The binder covered a surface of strands and loops on a two-component sensor histidine kinase from Cyanophyceae, where aromatic and aliphatic side chains lie among charged ones. The target sequence may represent a single domain of that protein. All structures and binding effects described here came from computational prediction, and none was measured.

Target sequence: MSRFLYETSISYKGYLIIPFLLARMGGQMIYSYALLAEEGYKNDLHKAINPSEICSNNLKEMIKIAQQHINEQEKSSDLEKNDYFEERYTYQNNLIIIHQEYQKCFYDHYPPNELRNIAAPTLFLDANDCMNWIQQKLSRHQVKWA

Starting binder, 64 residues: QKTEEEITDEANEEAYKLIREFLKKEYEGDTDSPEMKYLRRSIRLYREFFEGEISYEELMEKLQ

The two are predicted to dock like this:
Amino acid sequence: MSRFLYETSISYKGYLIIPFLLARMGGQMIYSYALLAEEGYKNDLHKAINPSEICSNNLKEMIKIAQQHINEQEKSSDLEKNDYFEERYTYQNNLIIIHQEYQKCFYDHYPPNELRNIAAPTLFLDANDCMNWIQQKLSRHQVKWA
Amino acid sequence: QKTEEEITDEANEEAYKLIREFLKKEYEGDTDSPEMKYLRRSIRLYREFFEGEISYEELMEKLQ
């Protein structure tokens, strides 16, 4: 299974558009995409794989196709909410999404090859503490002997 | 037992519901109520599950 291209992801109208390489055909890359929705499983498009059913050999065009599909939905997001996907980072091809609520921080963590949120429910005072914690876990398997 | 993906998805959704409830109550000044003690313990148990320290069966048993 090809990895998700988290570094190229785009936040759009309460969704995160995540391209991925579907296939390589004669030196040509064929892209697809996946979606995360801020509402999670309450939104039928959460973790959907290419609901447009259209692929592209151009990454920017793939993103436009995804955006067009999103535009066809009833998208109204709460205008007062922070962008759920705005504060996000990639590290060793993992996707980390930071959530700051009630003056605390927690996170989502998606591994390189699957859209399964594996974040442990840990609270931090700020995003720096959160990212340092995550980077340490990913840099060392904590169970290894020194 | 269900597939690992199904278990992880269900556990994640429940853990995040508990985190948000905990944060809201903490922000409102509730730090020591029985409800807050339950939330704090439950969040710790979910953390242990996601960290691989206890199994899903152990998690469900300890949450009762």

The first helix of the binder ran from target Y41, K47 and R116 at one end, past F106, to Y102 and K104 at the other. The second helix lay against the target loop containing A119, A120 and P121. Each mutant was built on, and compared with, the best design so far, called the reference. Edits always refer to binder residues.

The first mutant carried T8I, at a first-helix threonine that rested against target R116. The variant was predicted to lower affinity. Isoleucine still met R116, but binder E5 lost its contact with that residue. A small hydroxyl-bearing side chain may suit this charged edge better than a purely nonpolar one.

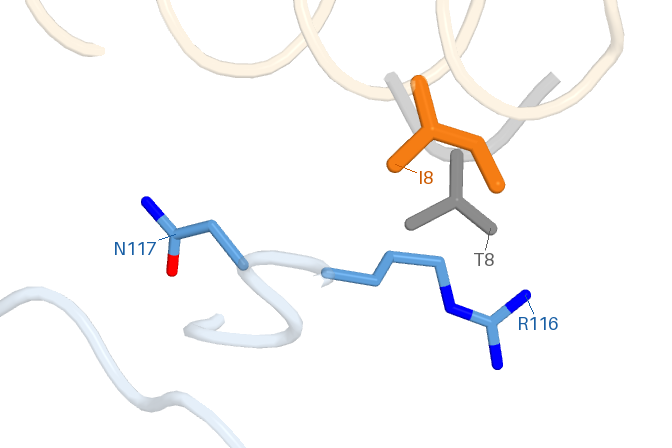
T8I beside target R116 and N117, with the old side chain in gray, the new one in orange and target residues in blue. Only one of the repeated predictions is pictured each time, with dashes for its possible hydrogen bonds; the text follows the consensus of the predictions, so the two can differ.

Y27Q replaced a tyrosine that lay against target Y102 at the other end of the interface. Carrying this edit, the binder was modelled as binding worse than the reference. It could not be placed reliably on the target, so its contacts were unknown. Glutamine probably could not reproduce the broad contact between aromatic rings.

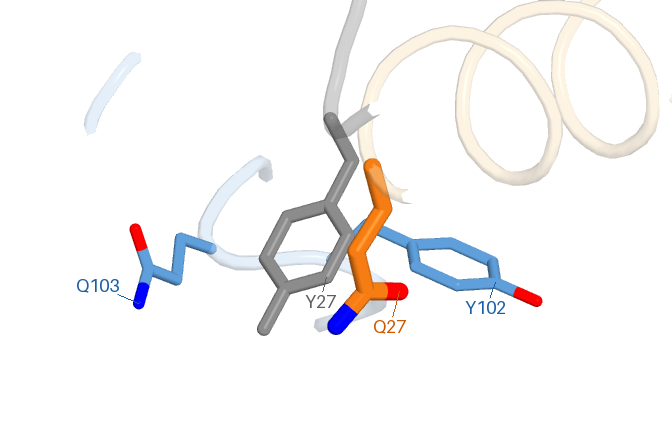
Y27Q near target Y102 and Q103.

R47P changed a second-helix arginine that leaned on target P121. The mutant was expected to bind less avidly than the reference. Its position on the target was uncertain. Proline lacks both the reach of arginine and a backbone amide hydrogen, so it may have removed the contact and distorted the helix.

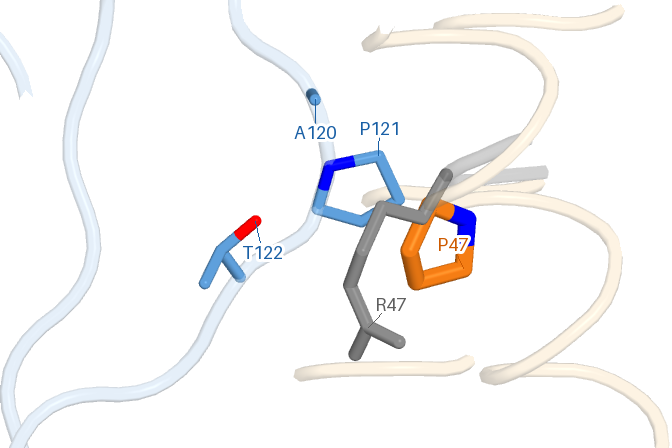
R47P overlaid on the reference pose, with target A120, P121 and T122.

T8V returned to the threonine beside target R116. This variant was computed to be affinity-lowering. Valine only grazed R116. Because it has nearly the shape of threonine, the result suggested that the hydroxyl was useful here, although no hydrogen bond had been identified for it.

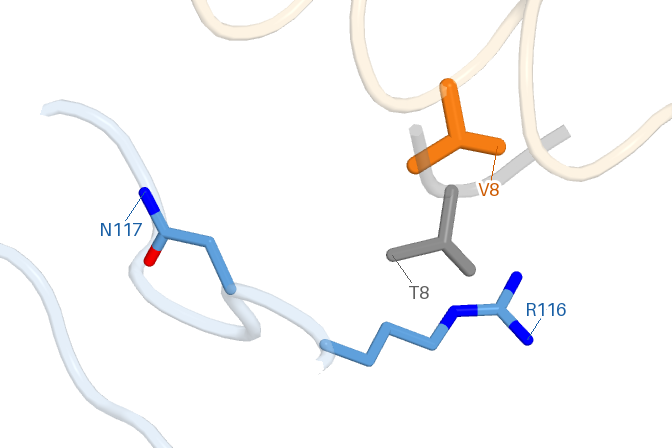
T8V with target R116 and N117.

I19W altered an isoleucine that sat against target F106 and P121 in the middle of the site. With it, predicted binding was worse than for the reference. The binder shifted, and tryptophan met target P121, T122 and L123 but left F106. Binder E13 gained contacts with target H46 and K47, and binder R20 paired with target D108. However, binder E5 and T8 lost target R116, and binder N12 lost its hydrogen bond to target N117. The large ring apparently could not fit without displacing the helix.

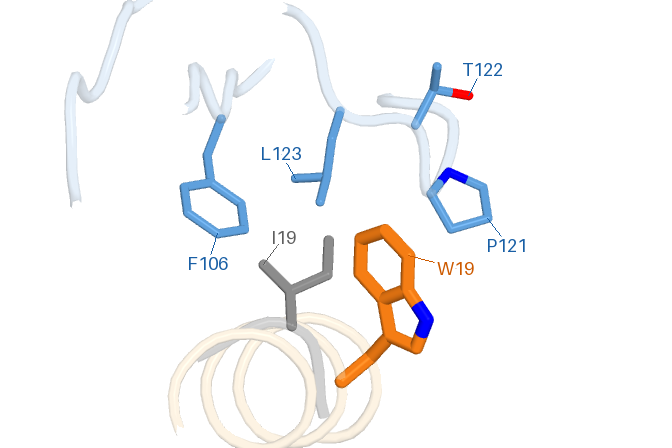
I19W among target F106, P121, T122 and L123.

A15W lay one helical turn earlier, where alanine touched target P121. The mutant was predicted to hold the target less tightly than the reference. No dependable binding arrangement emerged. The helix probably passes too close to the proline to leave room for tryptophan.

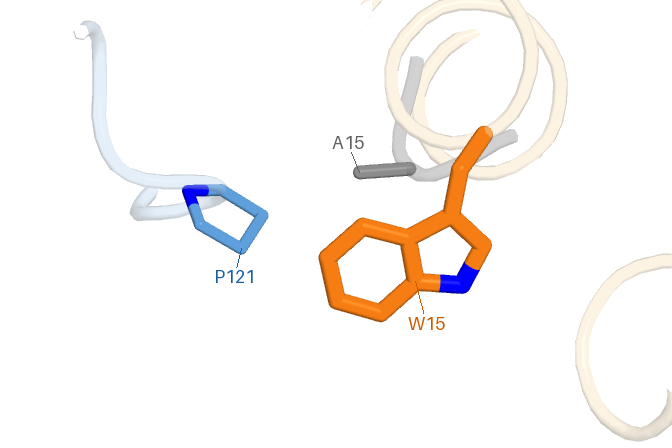
A15W next to target P121.

The next mutant combined T8W, Y27G and F50E. The threonine had contacted target R116, the tyrosine target Y102, and the second-helix phenylalanine target A119, A120 and P121. The variant was predicted to lower affinity sharply, and its placement was unresolved. Losing aromatic contacts and bringing a charge to a nonpolar loop were plausible causes, but no single edit could be blamed.

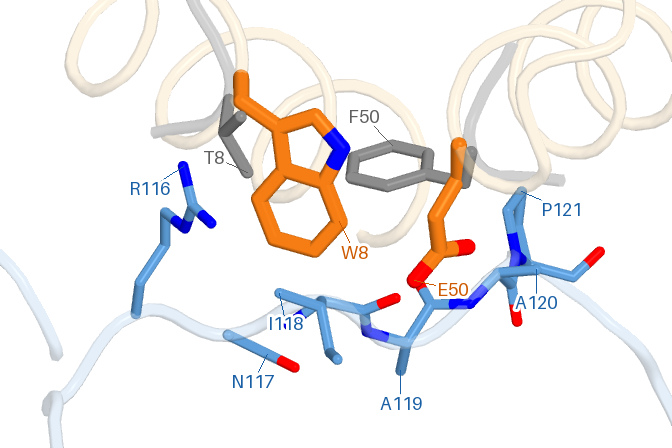
F50E and T8W overlaid on the reference pose, with target R116 through P121.

D9S replaced a first-helix aspartate that formed a salt bridge with target K47 and both touched and hydrogen-bonded to target Y41. The resulting binder was modelled as binding far worse than the reference. Its contacts could not be assigned with confidence. Serine is shorter and neutral, so loss of the charge pair was a likely cause.

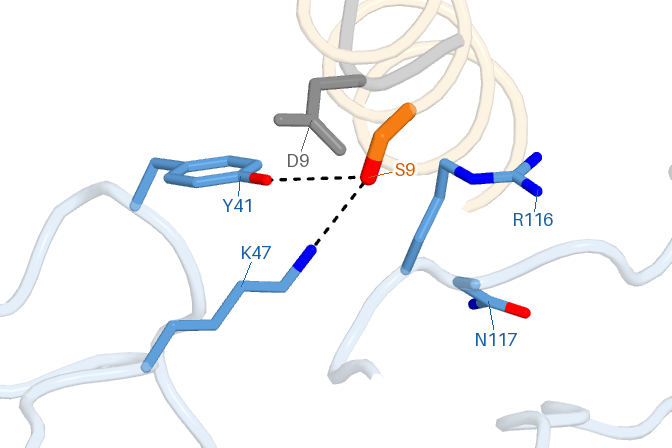
D9S with target Y41, K47, R116 and N117.

E51K changed a second-helix glutamate that lay against target A120 and formed a salt bridge with target K137. The mutant was expected to bind much less avidly than the reference. It had no well-defined position on the target. The charge reversal probably turned attraction to K137 into repulsion.

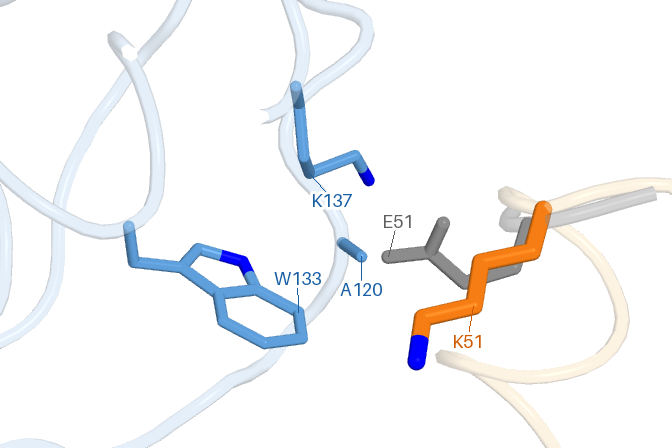
E51K overlaid on the reference pose, with target A120, W133 and K137.

E13Y altered a first-helix glutamate that only brushed target Y41. The variant was predicted to be strongly affinity-enhancing and became the reference. Tyrosine settled against target Y41 and K42. Binder E5 gained a salt bridge with target K47, while binder E5 and T8 no longer lay against target R116. The ring probably helped by covering an underused surface offered by the target tyrosine and the hydrocarbon stem of the lysine.

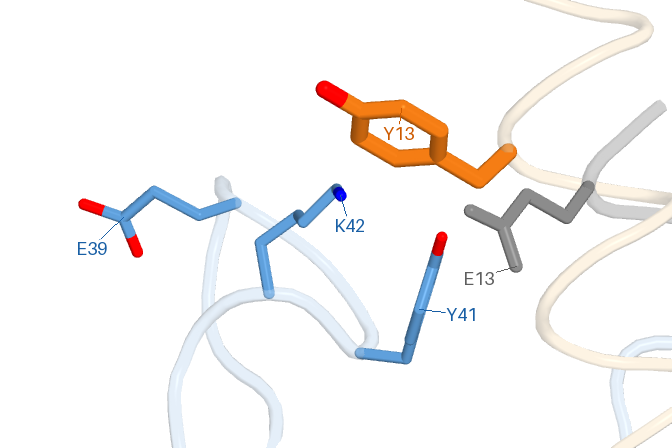
E13Y beside target E39, Y41 and K42.

N12E, I19L and R20N were then introduced together. The asparagine had hydrogen-bonded to target N117, the isoleucine had contacted target F106 and P121, and the arginine had lain against target F106 while pairing with target E101. Carrying these edits, the binder was computed to bind far worse than the reference, and no trustworthy complex was obtained. Removal of the E101 salt bridge or reshaping of the nonpolar center may have contributed, but the effects were not separable.

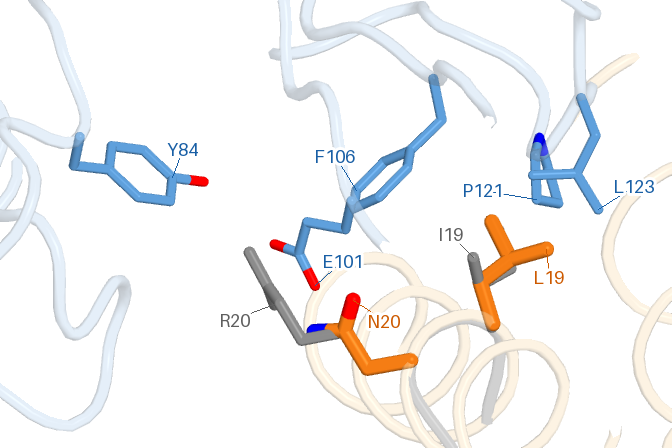
I19L and R20N overlaid on the reference pose, with target Y84, E101, F106, P121 and L123.

F50Y added a hydroxyl to the phenylalanine, which in this reference rested on target A120 and P121. The mutant was expected to bind less avidly. Tyrosine kept those contacts and also reached target A119, so the contacts alone did not explain the decline. The longer, rigid side chain may have fitted the loop less well.

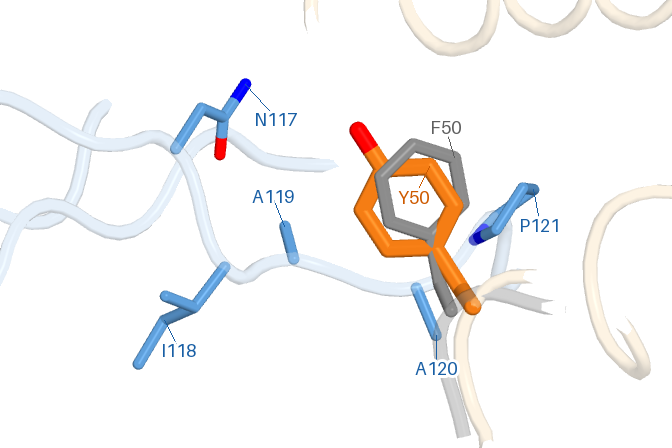
F50Y along target N117 through P121.

D9S was tested again with Y13 present, where the aspartate lay against target K47 and formed a salt bridge with it. The variant was predicted to lower affinity greatly. Serine made a hydrogen bond to K47, which apparently could not substitute for the charge pair. Both backgrounds thus pointed to a need for the negative charge.

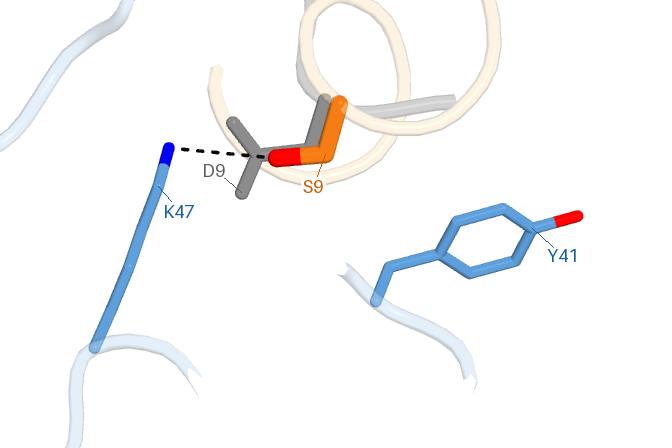
D9S with target Y41 and K47.

F22L changed a first-helix phenylalanine that contacted target L123. With leucine, the binder was modelled as binding much like the reference, which was retained. Leucine scarcely reached L123. Binder Y16 gained contact with target Y107 and P121, while binder N12 lay less closely against target N117. The ring at position 22 seemed dispensable, or its loss was offset by these adjustments.

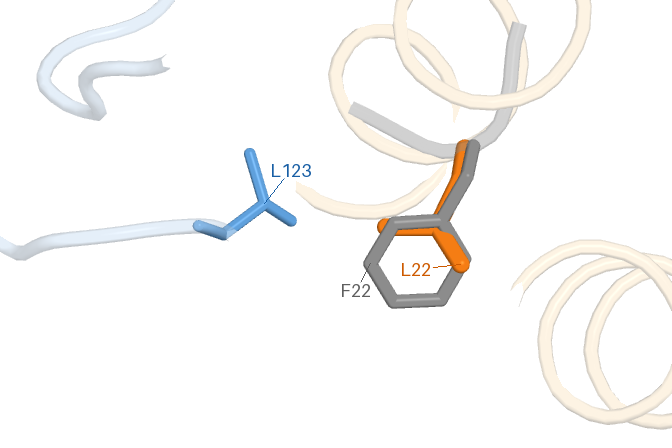
F22L next to target L123.

R47E reversed the charge of the binder arginine that leaned on target P121. The mutant was expected to bind far less avidly than the reference. Glutamate still touched P121, and elsewhere binder K17 came close to the like-charged target K42. That repulsion may have contributed, as may an acidic group beside the loop's backbone carbonyls, but the contacts did not clearly account for so large a loss.

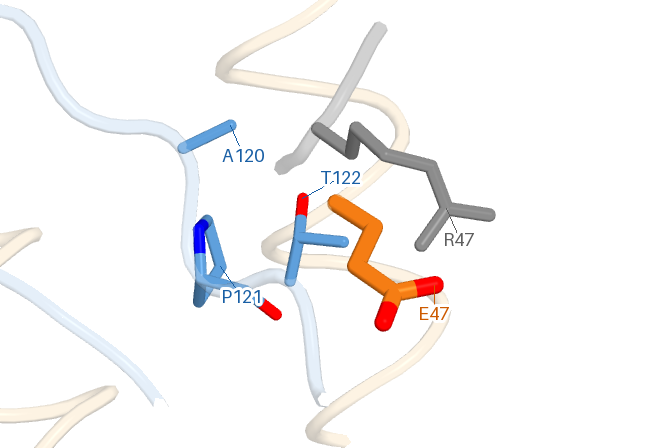
R47E with target A120, P121 and T122.

Another mutant combined E5M, I43R and F50H. The glutamate had paired with target K47, the second-helix isoleucine had skimmed target P121, and the phenylalanine had rested on target A120 and P121. The variant was predicted to be roughly affinity-preserving and was not carried forward. Methionine met target E114 and R116, and arginine lightly touched target L123. Histidine lay along target A119 through P121 and hydrogen-bonded to the A119 backbone, while binder A15 lost target P121. Gains and losses may have cancelled.

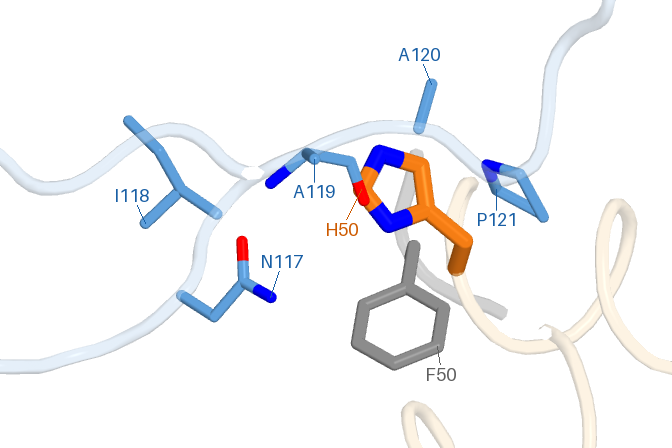
F50H along target N117 through P121.

F50M again replaced the phenylalanine over target A120 and P121. Carrying it, the binder was computed to bind better and became the reference. Methionine kept the same partners. Binder Y16 gained contact with target Y107 and P121, and binder N12 lay less closely against target N117, but these changes had also accompanied F22L without benefit. A flexible nonpolar chain may simply follow the loop better than a ring.

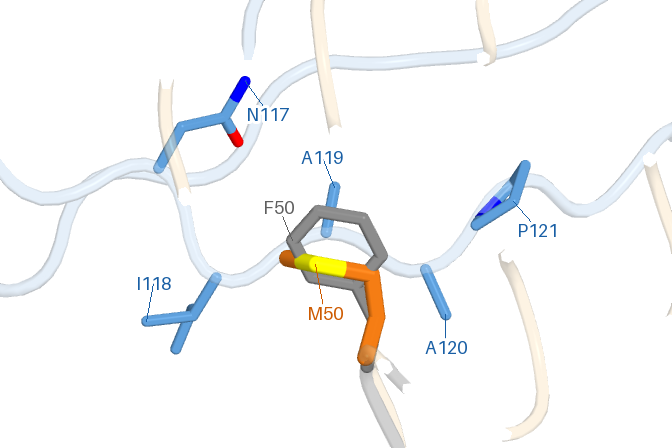
F50M along target N117 through P121.

D9E, Y13M and R20A were made together. The aspartate had paired with target K47, the tyrosine had covered target Y41 and K42, and the arginine had contacted target F106 and paired with target E101. The mutant was expected to bind much less avidly than the reference, and its location on the target was doubtful. Loss of the ring or the arginine, or a longer acid at position 9, could each have mattered.

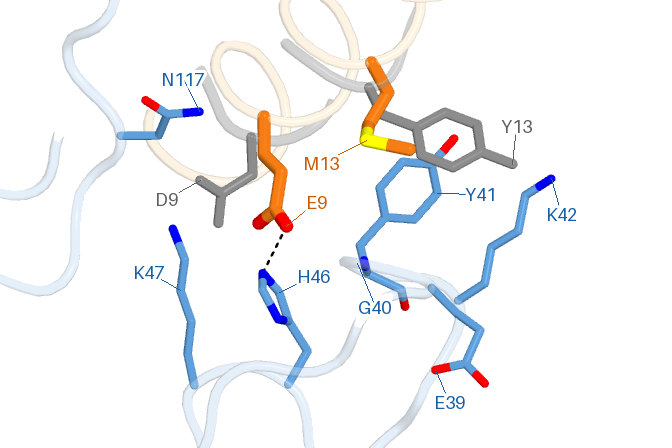
D9E and Y13M near target E39, Y41, K42, H46, K47 and N117.

N12Q, Y16K and R41K were also combined. The asparagine had hydrogen-bonded to target N117. The tyrosine had contacted target F106, Y107 and P121 and hydrogen-bonded to the Y107 backbone, while the second-helix arginine had no stable partner on the target. The variant was predicted to enhance affinity and became the reference. Glutamine lay against target N117 and hydrogen-bonded to the backbone of N117 and A119. Binder K16 kept contact with target F106, hydrogen-bonded to target Y84 and formed a salt bridge with target D108. Binder K41 had no steady contact, and binder M50 lost target A120. The new polar interactions plausibly explained the gain, although no edit was tested alone.

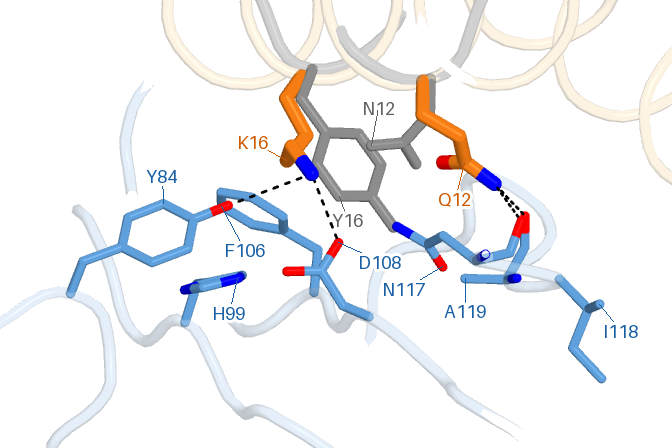
Y16K and N12Q with target Y84, F106, D108, N117 and A119.

This last mutant was the best design overall. It carried N12Q, E13Y, Y16K, R41K and F50M, had a confidently modelled interface, and was predicted to bind far better than the starting binder.

Final binder: QKTEEEITDEAQYEAKKLIREFLKKEYEGDTDSPEMKYLRKSIRLYREFMEGEISYEELMEKLQ

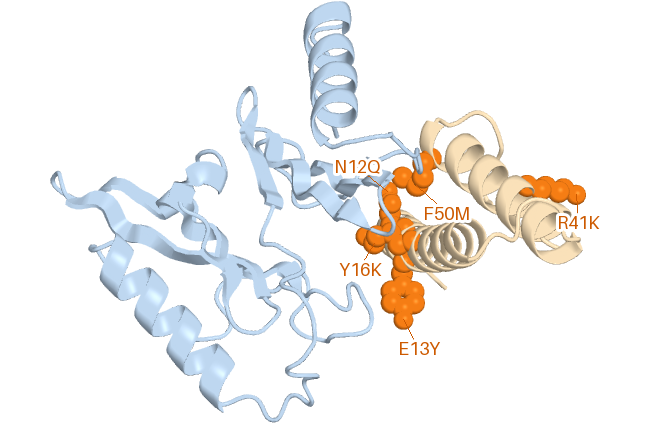
The final complex, with the target in pale blue, the binder in pale orange and side chains that differ from the start as orange spheres.

Overall, the predictions favored a snug nonpolar center bordered by complementary charges. In the center, binder A15 and I19 fitted against target P121, with I19 and the untested L23 also covering target F106. Flexible M50 lay against target I118 and P121. Aromatic rings were favored at binder position 13, against target Y41 and K42, and at position 27, against target Y102, whereas position 22 tolerated leucine.

Around this center, the predictions favored an acid at binder position 9 for target K47, an acid at position 51, which initially paired with target K137, and arginine at position 47, which in the final model hydrogen-bonded to the target P121 backbone. Support for binder R20 opposite target E101, K16 opposite target D108 and Q12 along the target loop backbone came only from combined edits. The changes to avoid, by these predictions, were tryptophan at binder positions 15 and 19, nonpolar replacements for T8, glutamine at 27, tyrosine at 50, proline at 47, loss of charge at 9, and charge reversal at 47 or 51.